The target was a head-tail adaptor protein from Nitrobacteraceae, with the sequence: MIDPGRLNTRLTLETPVESGDGQGGVVRSFAPQNVVWAQLAPRAAREGVTADADGAVLRITITLRGGVALTRAHRLVDGARIYRIIAWRERDHGALIEIDAELHQSPSS

The starting design was an 82-residue minibinder: SNFNMGVKPDIKNLKNNLDYTFKTGYYPPALDMMYQTVKIHPKASKELKEVLKKALDEFKKHAKASPEDKKMIKAVEKVINQ

Modelled complex:
């Protein structure tokens, strides 16, 4: 049984969308699809010390409740924090989905 | 067949997340989830409205609404009742 306090971070699951630009092309962006509760755990703490700070990509493990239909085109968002989905796997007999993600920060506003 | 450009919510996923919060007694996150959902999907389908209505009724049975909660409840009710 999942500890209730462990899934304490709200994320927005976003899906890619395309729209016409009025000139025969398309604009590709993301639109919110669902809100999920998640546990976030940094993977960098397990990878050892980064020799210089400019070379590290922040890796995050994101755990969600199972039953979410993920694709590699989806992303998870928390304000300016964008979590790019790299891979995922089921855990606990399908009760959980564990996601390997990279944190990218978008410009504010 | 898909002439609608809108993004549809994953209803099964929403129900699963709401059920999780109610099972734990963690009602403020459930209301926040309902509120964010109606912001994303202001023209909610019948199925989405049914899920939100049941979840909001469950919240009201077990939780005392703060002043901040009342704003969120009103926004959710507006979508449920349209």
């Amino acid at each position: 049984m999942i500890d209730p306090g462990r899934l304490n971070t709200r994320l927005t699951l976003e899906t890619p969308v395309e729209s016409g630009d009025g000139q025969g092309g398309v604009v590709r962006s993301f639109a919110p699809q669902n809100v999920v509760w998640a546990q976030l755990a940094p993977r960098a703490a397990r990878e050892g010390v980064t020799a210089d700070a400019d070379g590290a990509v922040l890796r995050i493990t994101i755990t969600l409740r199972g039953g979410v239909a993920l694709t590699r085109a989806h992303r998870l968002v928390d304000g300016a924090r964008i979590y790019r989905i790299i891979a995922w796997r089921e855990r606990d007999h399908g009760a959980l989905i564990e996601i390997d993600a990279e944190l990218h920060q978008s410009p504010s506003s | 067949s898909n002439f609608n450009m809108g993004v549809k919510p994953d209803i099964k996923n929403l129900k699963n997340n709401l059920d999780y919060t109610f099972k734990t007694g963690y009602y403020p996150p459930a209301l926040d989830m309902m509120y964010q959902t109606v912001k994303i999907h202001p023209k909610a389908s019948k199925e989405l409205k049914e899920v939100l209505k049941k979840a909001l009724d469950e919240f009201k049975k077990h939780a005392k609404a703060s002043p901040e909660d009342k704003k969120m409840i009103k926004a959710v009710e507006k979508v449920i009742n349209q």

The site centered on a target strand that includes Pro32 to Trp37, with Pro4, Arg10, Arg65 and the loop from Gly66 to Ala69 nearby. A binder loop formed backbone hydrogen bonds with target Gln33 and Asn34. The binder's first helix reached target Pro4, Arg65 and Val68, while its second lay against Arg10 and the central strand. All structures and effects on binding described here were computed, and none was measured.

## Step 1: Met33 to His

Changing binder Met33 to His gave a design far inferior by the score to the start, which remained the template, meaning the best design so far. Met33, in the second helix, had rested against target Val35, Val36 and Trp37. With His, the binder could not be placed reliably. A rigid, polar ring probably suits this hydrophobic patch less well than a flexible, nonpolar chain.

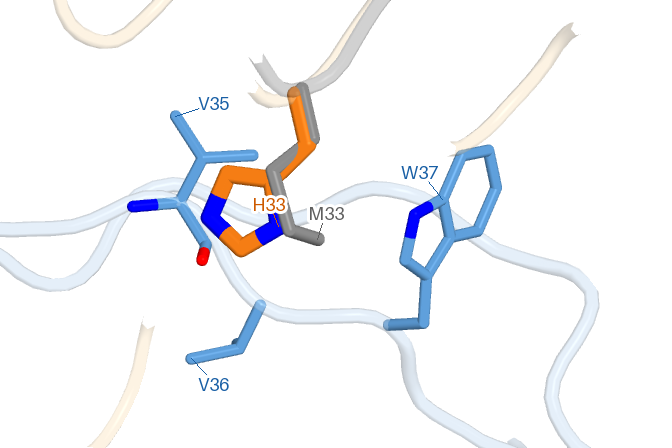
Binder Met33 to His is overlaid on the earlier pose near target Val35, Val36 and Trp37, with the old side chain gray, the new one orange and target residues blue. These views use one predicted model apiece and draw its polar contacts as dashes; a bond that most other predictions lack is treated as absent in the text.

## Step 2: Thr24 to Asp

With binder Thr24 changed to Asp, the design was predicted to bind more tightly and became the template. This first-helix position exchanged packing against target Pro4 for a salt bridge with target Arg65, and the pairing of opposite charges plausibly explains the gain. Elsewhere, binder Val7 reached target Val17, binder Asn13 moved its hydrogen bond from target Asn34 to the Ala69 backbone, and binder Met33 lost touch with target Val35.

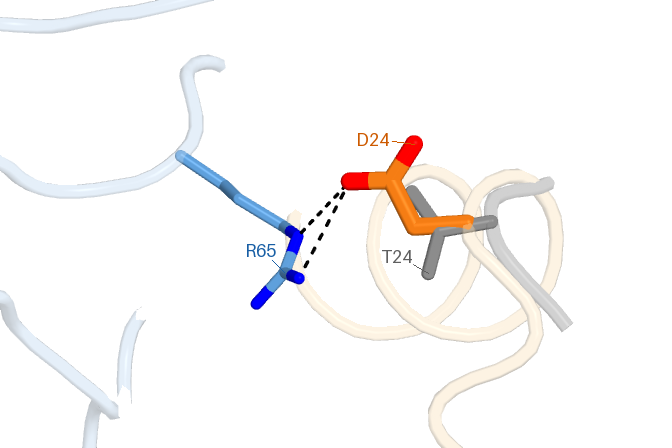
Binder Thr24 to Asp is shown beside target Arg65, with the old binder overlaid on the new pose.

## Step 3: His41 to Arg

The calculation strongly disfavored binder His41 to Arg, and the template was kept. From the loop after the second helix, His41 had hydrogen-bonded to the backbone of target Gln33. The variant had no dependable binding mode. Arg can also donate hydrogen bonds, but may be too long to do so in the same geometry.

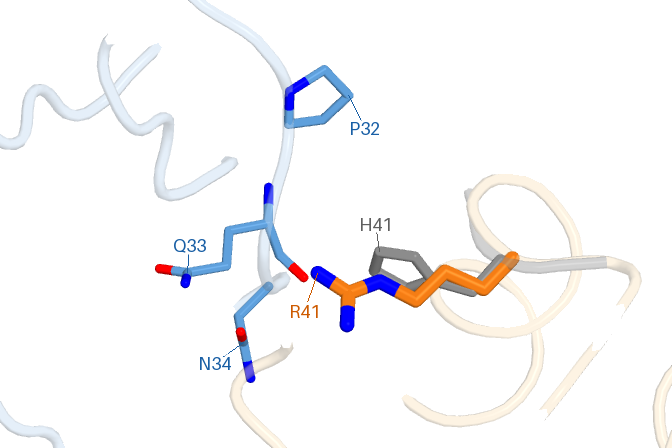
Binder His41 to Arg is overlaid on the earlier pose near target Pro32, Gln33 and Asn34.

## Step 4: Asn13 to Glu and Pro29 to Ile

A design combining Asn13 to Glu with Pro29 to Ile was expected to be a much weaker binder and was set aside. In the first helix, Asn13 had packed against target Val68 and Ala69 and bonded to the latter's backbone. In the second, Pro29 had leaned on target Trp37. Glu lacks Asn's side-chain hydrogen-bond donor, and Ile is bulkier than Pro, but the variant's placement was uncertain and neither replacement was tested alone.

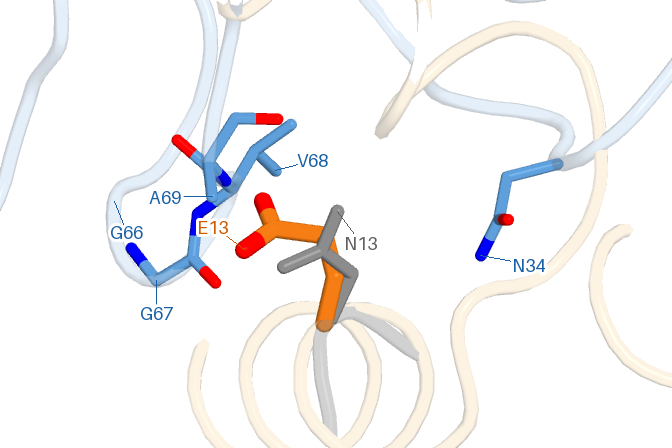
Binder Asn13 to Glu is overlaid on the earlier pose near target Asn34 and Gly66 to Ala69.

## Step 5: Asp24 to Ser and Met33 to Asp

The binder carrying Asp24 to Ser and Met33 to Asp was predicted to bind far more weakly, so the template stood. Ser removed the charge that had paired with target Arg65, while Asp put a charge where Met33 had touched target Trp37. No convincing complex emerged. Either change could have been costly, and their effects could not be separated.

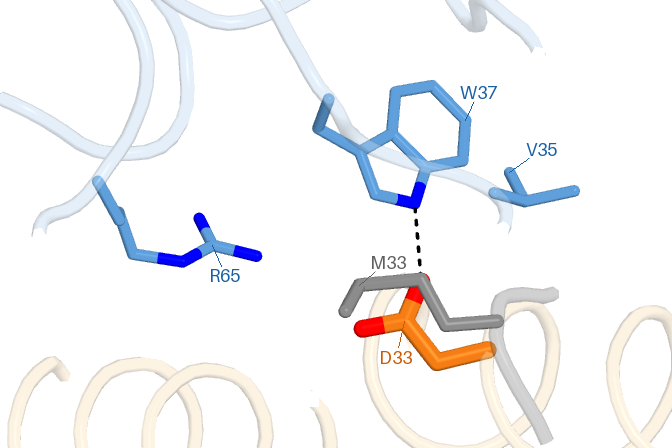
Binder Met33 to Asp is shown with target Val35, Trp37 and Arg65.

## Step 6: Asp10 to His and Tyr20 to Trp

Binder Asp10 to His together with Tyr20 to Trp was about level with the template by the score, and neither was retained. His10 kept the loop's backbone hydrogen bond to target Asn34, added a bond to Gln33, and packed against Gln33, Asn34, Val68 and Ala69. In the first helix, Tyr20 had touched target Arg65, Gly66 and Ala95, whereas Trp20 met only Arg65. The pose shifted, and binder Val7 lost target Val17 and Ala31. Gains and losses may have offset each other.

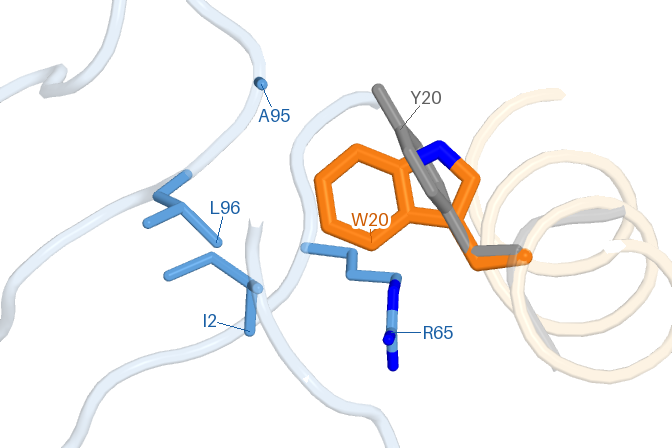
Binder Tyr20 to Trp is shown near target Ile2, Arg65, Ala95 and Leu96, with the old binder overlaid on the new pose.

## Step 7: Asp32 to Tyr

Binder Asp32 to Tyr was far inferior by the score and was dropped. From the second helix, Asp32 had formed a salt bridge with target Arg10, and had both hydrogen-bonded to and packed against target Trp37. The variant could not be docked with confidence. A large, neutral ring probably could not stand in for a compact carboxylate between these residues.

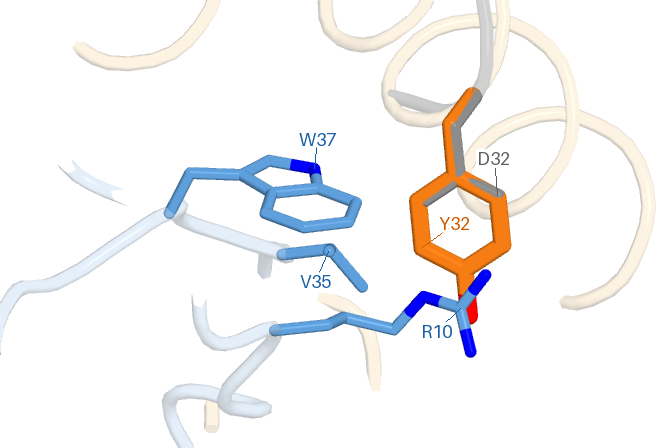
Binder Asp32 to Tyr is overlaid on the earlier pose near target Arg10, Val35 and Trp37.

## Step 8: Gln36 to Glu and His41 to Tyr

The binder replacements Gln36 to Glu and His41 to Tyr were, as a pair, heavily disfavored by the calculation and were not kept. Gln36, in the second helix, had lain against target Arg10 and Val35, while His41 had bonded to the target Gln33 backbone. Glu might seem a natural partner for Arg10, but no reliable arrangement was found. Losing His41 may have been enough, in line with step 3, although the effect of Glu alone remained unknown.

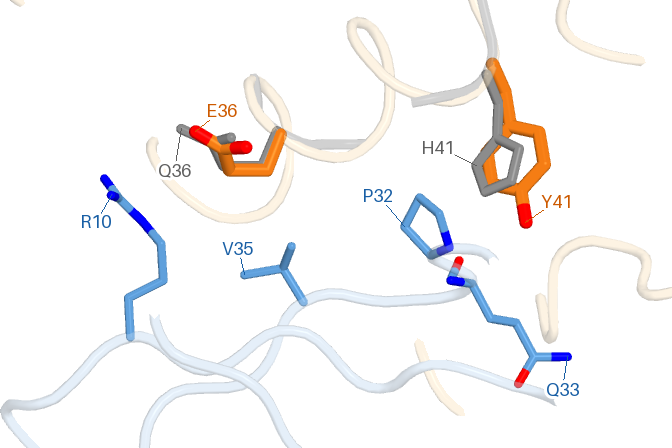
Binder Gln36 to Glu and His41 to Tyr are overlaid on the earlier pose near target Arg10, Pro32, Gln33 and Val35.

## Step 9: Asp24 to Val

Much weaker binding was predicted for binder Asp24 to Val, leaving the template unchanged. Val could not maintain the salt bridge to target Arg65, and the binder's position became uncertain. The similarly sized Thr had supported an interface in the starting design without that bridge, so the loss of polarity may have mattered alongside the loss of charge.

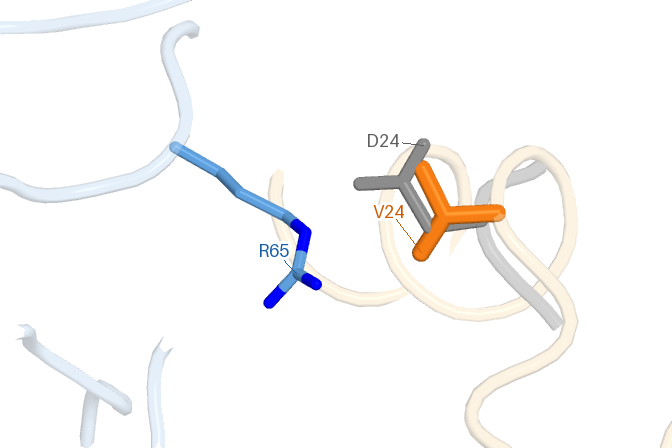
Binder Asp24 to Val is overlaid on the earlier pose beside target Arg65.

## Step 10: Asp24 to Tyr and Tyr26 to Trp

Combining Asp24 to Tyr with Tyr26 to Trp was expected to give a far weaker binder, and both were discarded. The original binder residues had each engaged target Arg65, Asp24 through its charge and Tyr26 by packing from the loop between the helices. The variant lacked a trustworthy pose. Loss of the salt bridge probably contributed, and the larger rings may have added crowding.

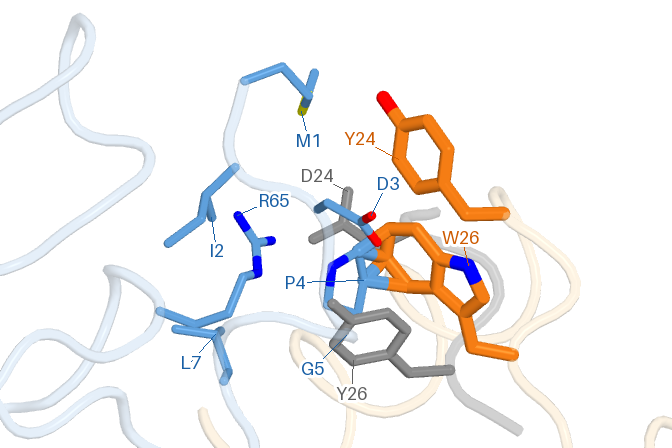
Binder Asp24 to Tyr and Tyr26 to Trp are shown with target Met1 to Gly5, Leu7 and Arg65.

## Step 11: Tyr20 to Asp

By the score, binder Tyr20 to Asp was greatly inferior, so Tyr stayed. Its ring had rested on target Arg65, Gly66 and Ala95, and with Asp no well-defined complex was obtained. An acid near Arg65 was therefore not automatically useful. It may have repelled binder Asp24, one helical turn away, or been shielded from water without a suitable partner.

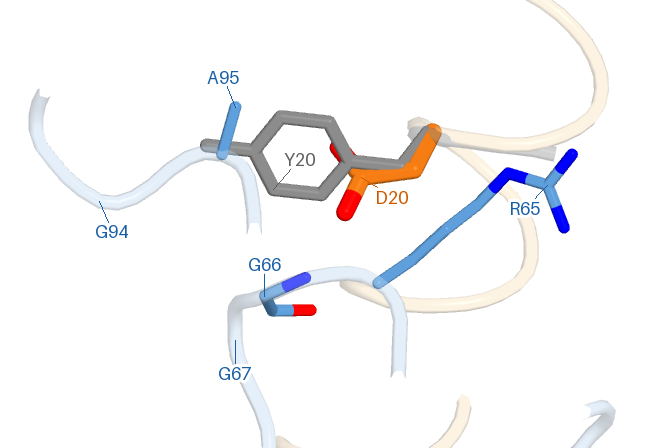
Binder Tyr20 to Asp is overlaid on the earlier pose near target Arg65, Gly66, Gly67, Gly94 and Ala95.

## Step 12: Phe3 to Val and Asn13 to Ala

The calculation favored binder Phe3 to Val with Asn13 to Ala, and both entered the template. Phe3, in the N-terminal loop, had touched target Ser19, whereas Val3 had no persistent partner. Ala13 stayed against target Val68 but gave up Asn's packing and hydrogen bond at Ala69. Nearby, binder Asn16 traded contact with target Gly67 for a bond to the Gly66 backbone, and binder Asn17 lost its contacts with target Val68 and the Arg65 backbone. These contacts did not readily explain the gain. Ala may have stabilized the first helix, but neither replacement could be credited alone.

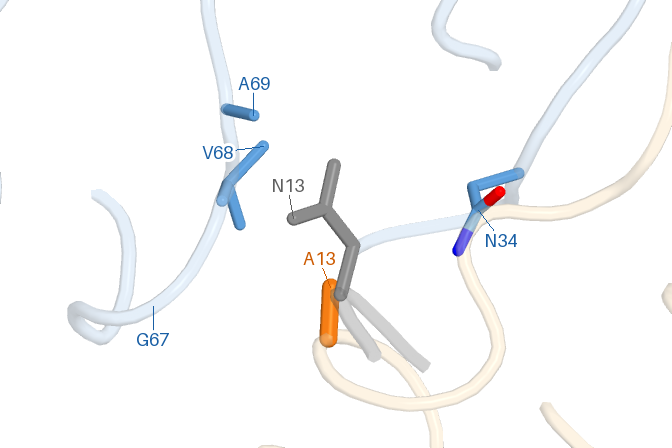
Binder Asn13 to Ala is shown with target Asn34, Gly67, Val68 and Ala69.

## Step 13: Tyr26 to Ile and Asp32 to Phe

With Tyr26 to Ile and Asp32 to Phe, the binder was predicted to bind much more weakly and was not carried forward. In this template, Tyr26 lay against target Pro4 and Gly5 and bonded to the Gly5 backbone, while Asp32 paired with target Arg10 and touched Trp37. The nonpolar replacements could supply neither polar interaction, and the binding mode was unresolved. The result was consistent with step 7, though Ile may have carried its own cost.

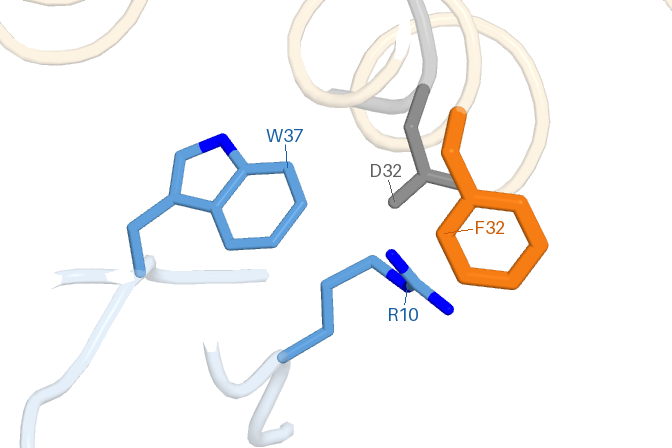
Binder Asp32 to Phe is shown with target Arg10 and Trp37.

## Step 14: Tyr20 to Gly

Binder Tyr20 to Gly was superior by the score and gave the new template. Tyr20 had by now packed only against target Arg65, which Gly scarcely reached. Binder Asn17 gained packing against Arg65, while binder Asn16 lost its bond to target Gly66. Removing the ring, without introducing a charge as Asp had, may have let Arg65 settle against neighboring binder residues. This reading is tentative, since Trp had been tolerated in step 6 and Gly usually destabilizes helices.

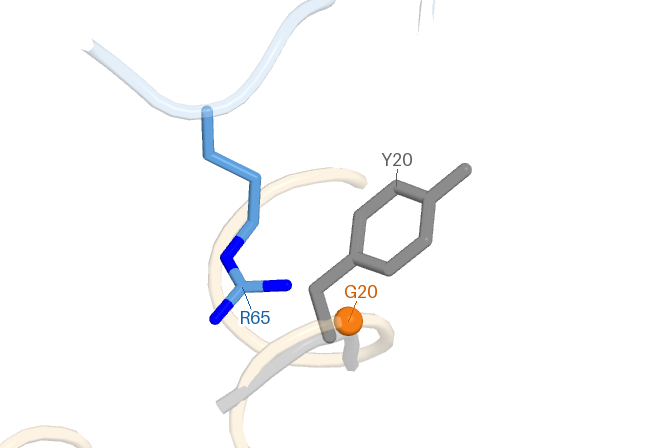
Binder Tyr20 to Gly is shown beside target Arg65.

## Step 15: Asn16 to Leu

Predicted binding was essentially unchanged by binder Asn16 to Leu, and the template kept Asn. At this first-helix position, both side chains only grazed target Gly67. The move from polar to hydrophobic chemistry probably had little surface to act on.

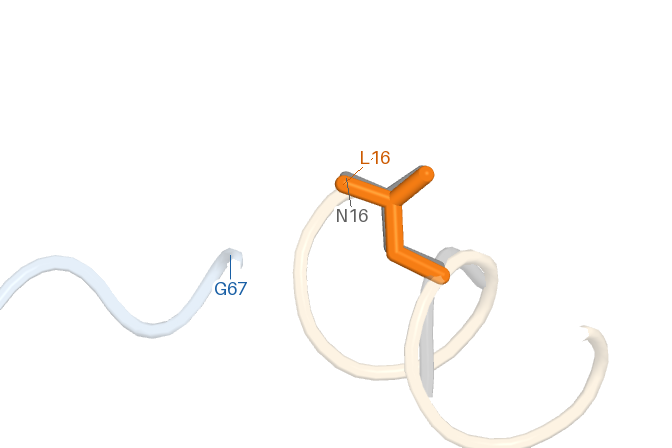
Binder Asn16 to Leu is shown beside target Gly67.

## Step 16: Val7 to Ile

The calculation neither favored nor disfavored binder Val7 to Ile, so Val remained. Both loop residues sat against target Thr15 and Gln33, with Ile reaching Val17 in place of Ala31. The extra carbon apparently exchanged one small hydrophobic contact for another.

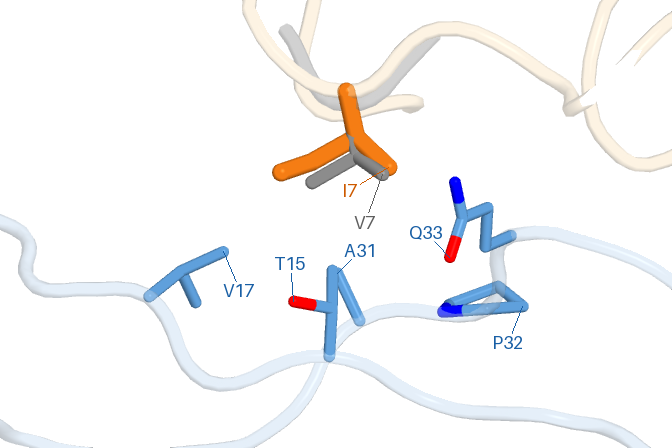
Binder Val7 to Ile is shown with target Thr15, Val17, Ala31, Pro32 and Gln33.

## The final design and the target's preferences

The best design came from step 14 and was far superior to the start by the score, with a confidently predicted interface. It carried Phe3 to Val, Asn13 to Ala, Tyr20 to Gly and Thr24 to Asp.

Its sequence was: SNVNMGVKPDIKALKNNLDGTFKDGYYPPALDMMYQTVKIHPKASKELKEVLKKALDEFKKHAKASPEDKKMIKAVEKVINQ

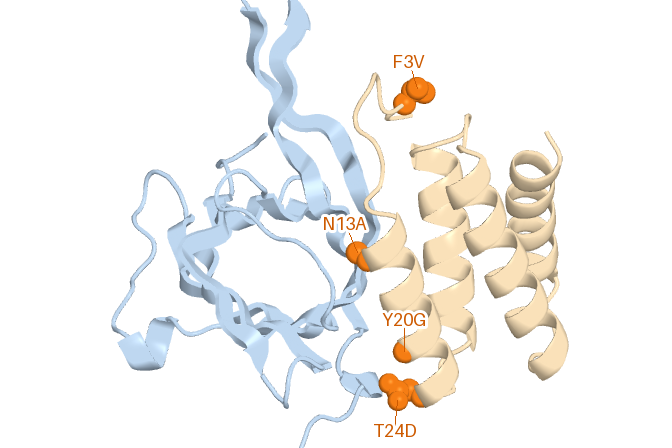
The final complex is shown with the target pale blue, the binder pale orange and the side chains that differ from the start as orange spheres.

The predictions favored short acidic side chains facing the target's arginines, with binder Asp24 at Arg65 and binder Asp32 at Arg10 and Trp37. They also favored nonpolar Met33 against target Trp37, and His41 bonded to the target Gln33 backbone. Binder Val7, Tyr26, Pro29, Gln36 and Ile40 supplied further packing, and Lys8 and Asp10 held the central strand through backbone hydrogen bonds, although their individual importance was not established. Along the first helix, the preferred design had small residues at positions 13 and 20, with Asn17 and Thr21 engaging target Arg65.

The predictions argued against hydrophobic or aromatic replacements for either arginine-facing acid, polar residues at binder position 33, larger residues at 41, and an acid at 20. Extra hydrophobic bulk at binder positions 7 and 16 brought no predicted benefit.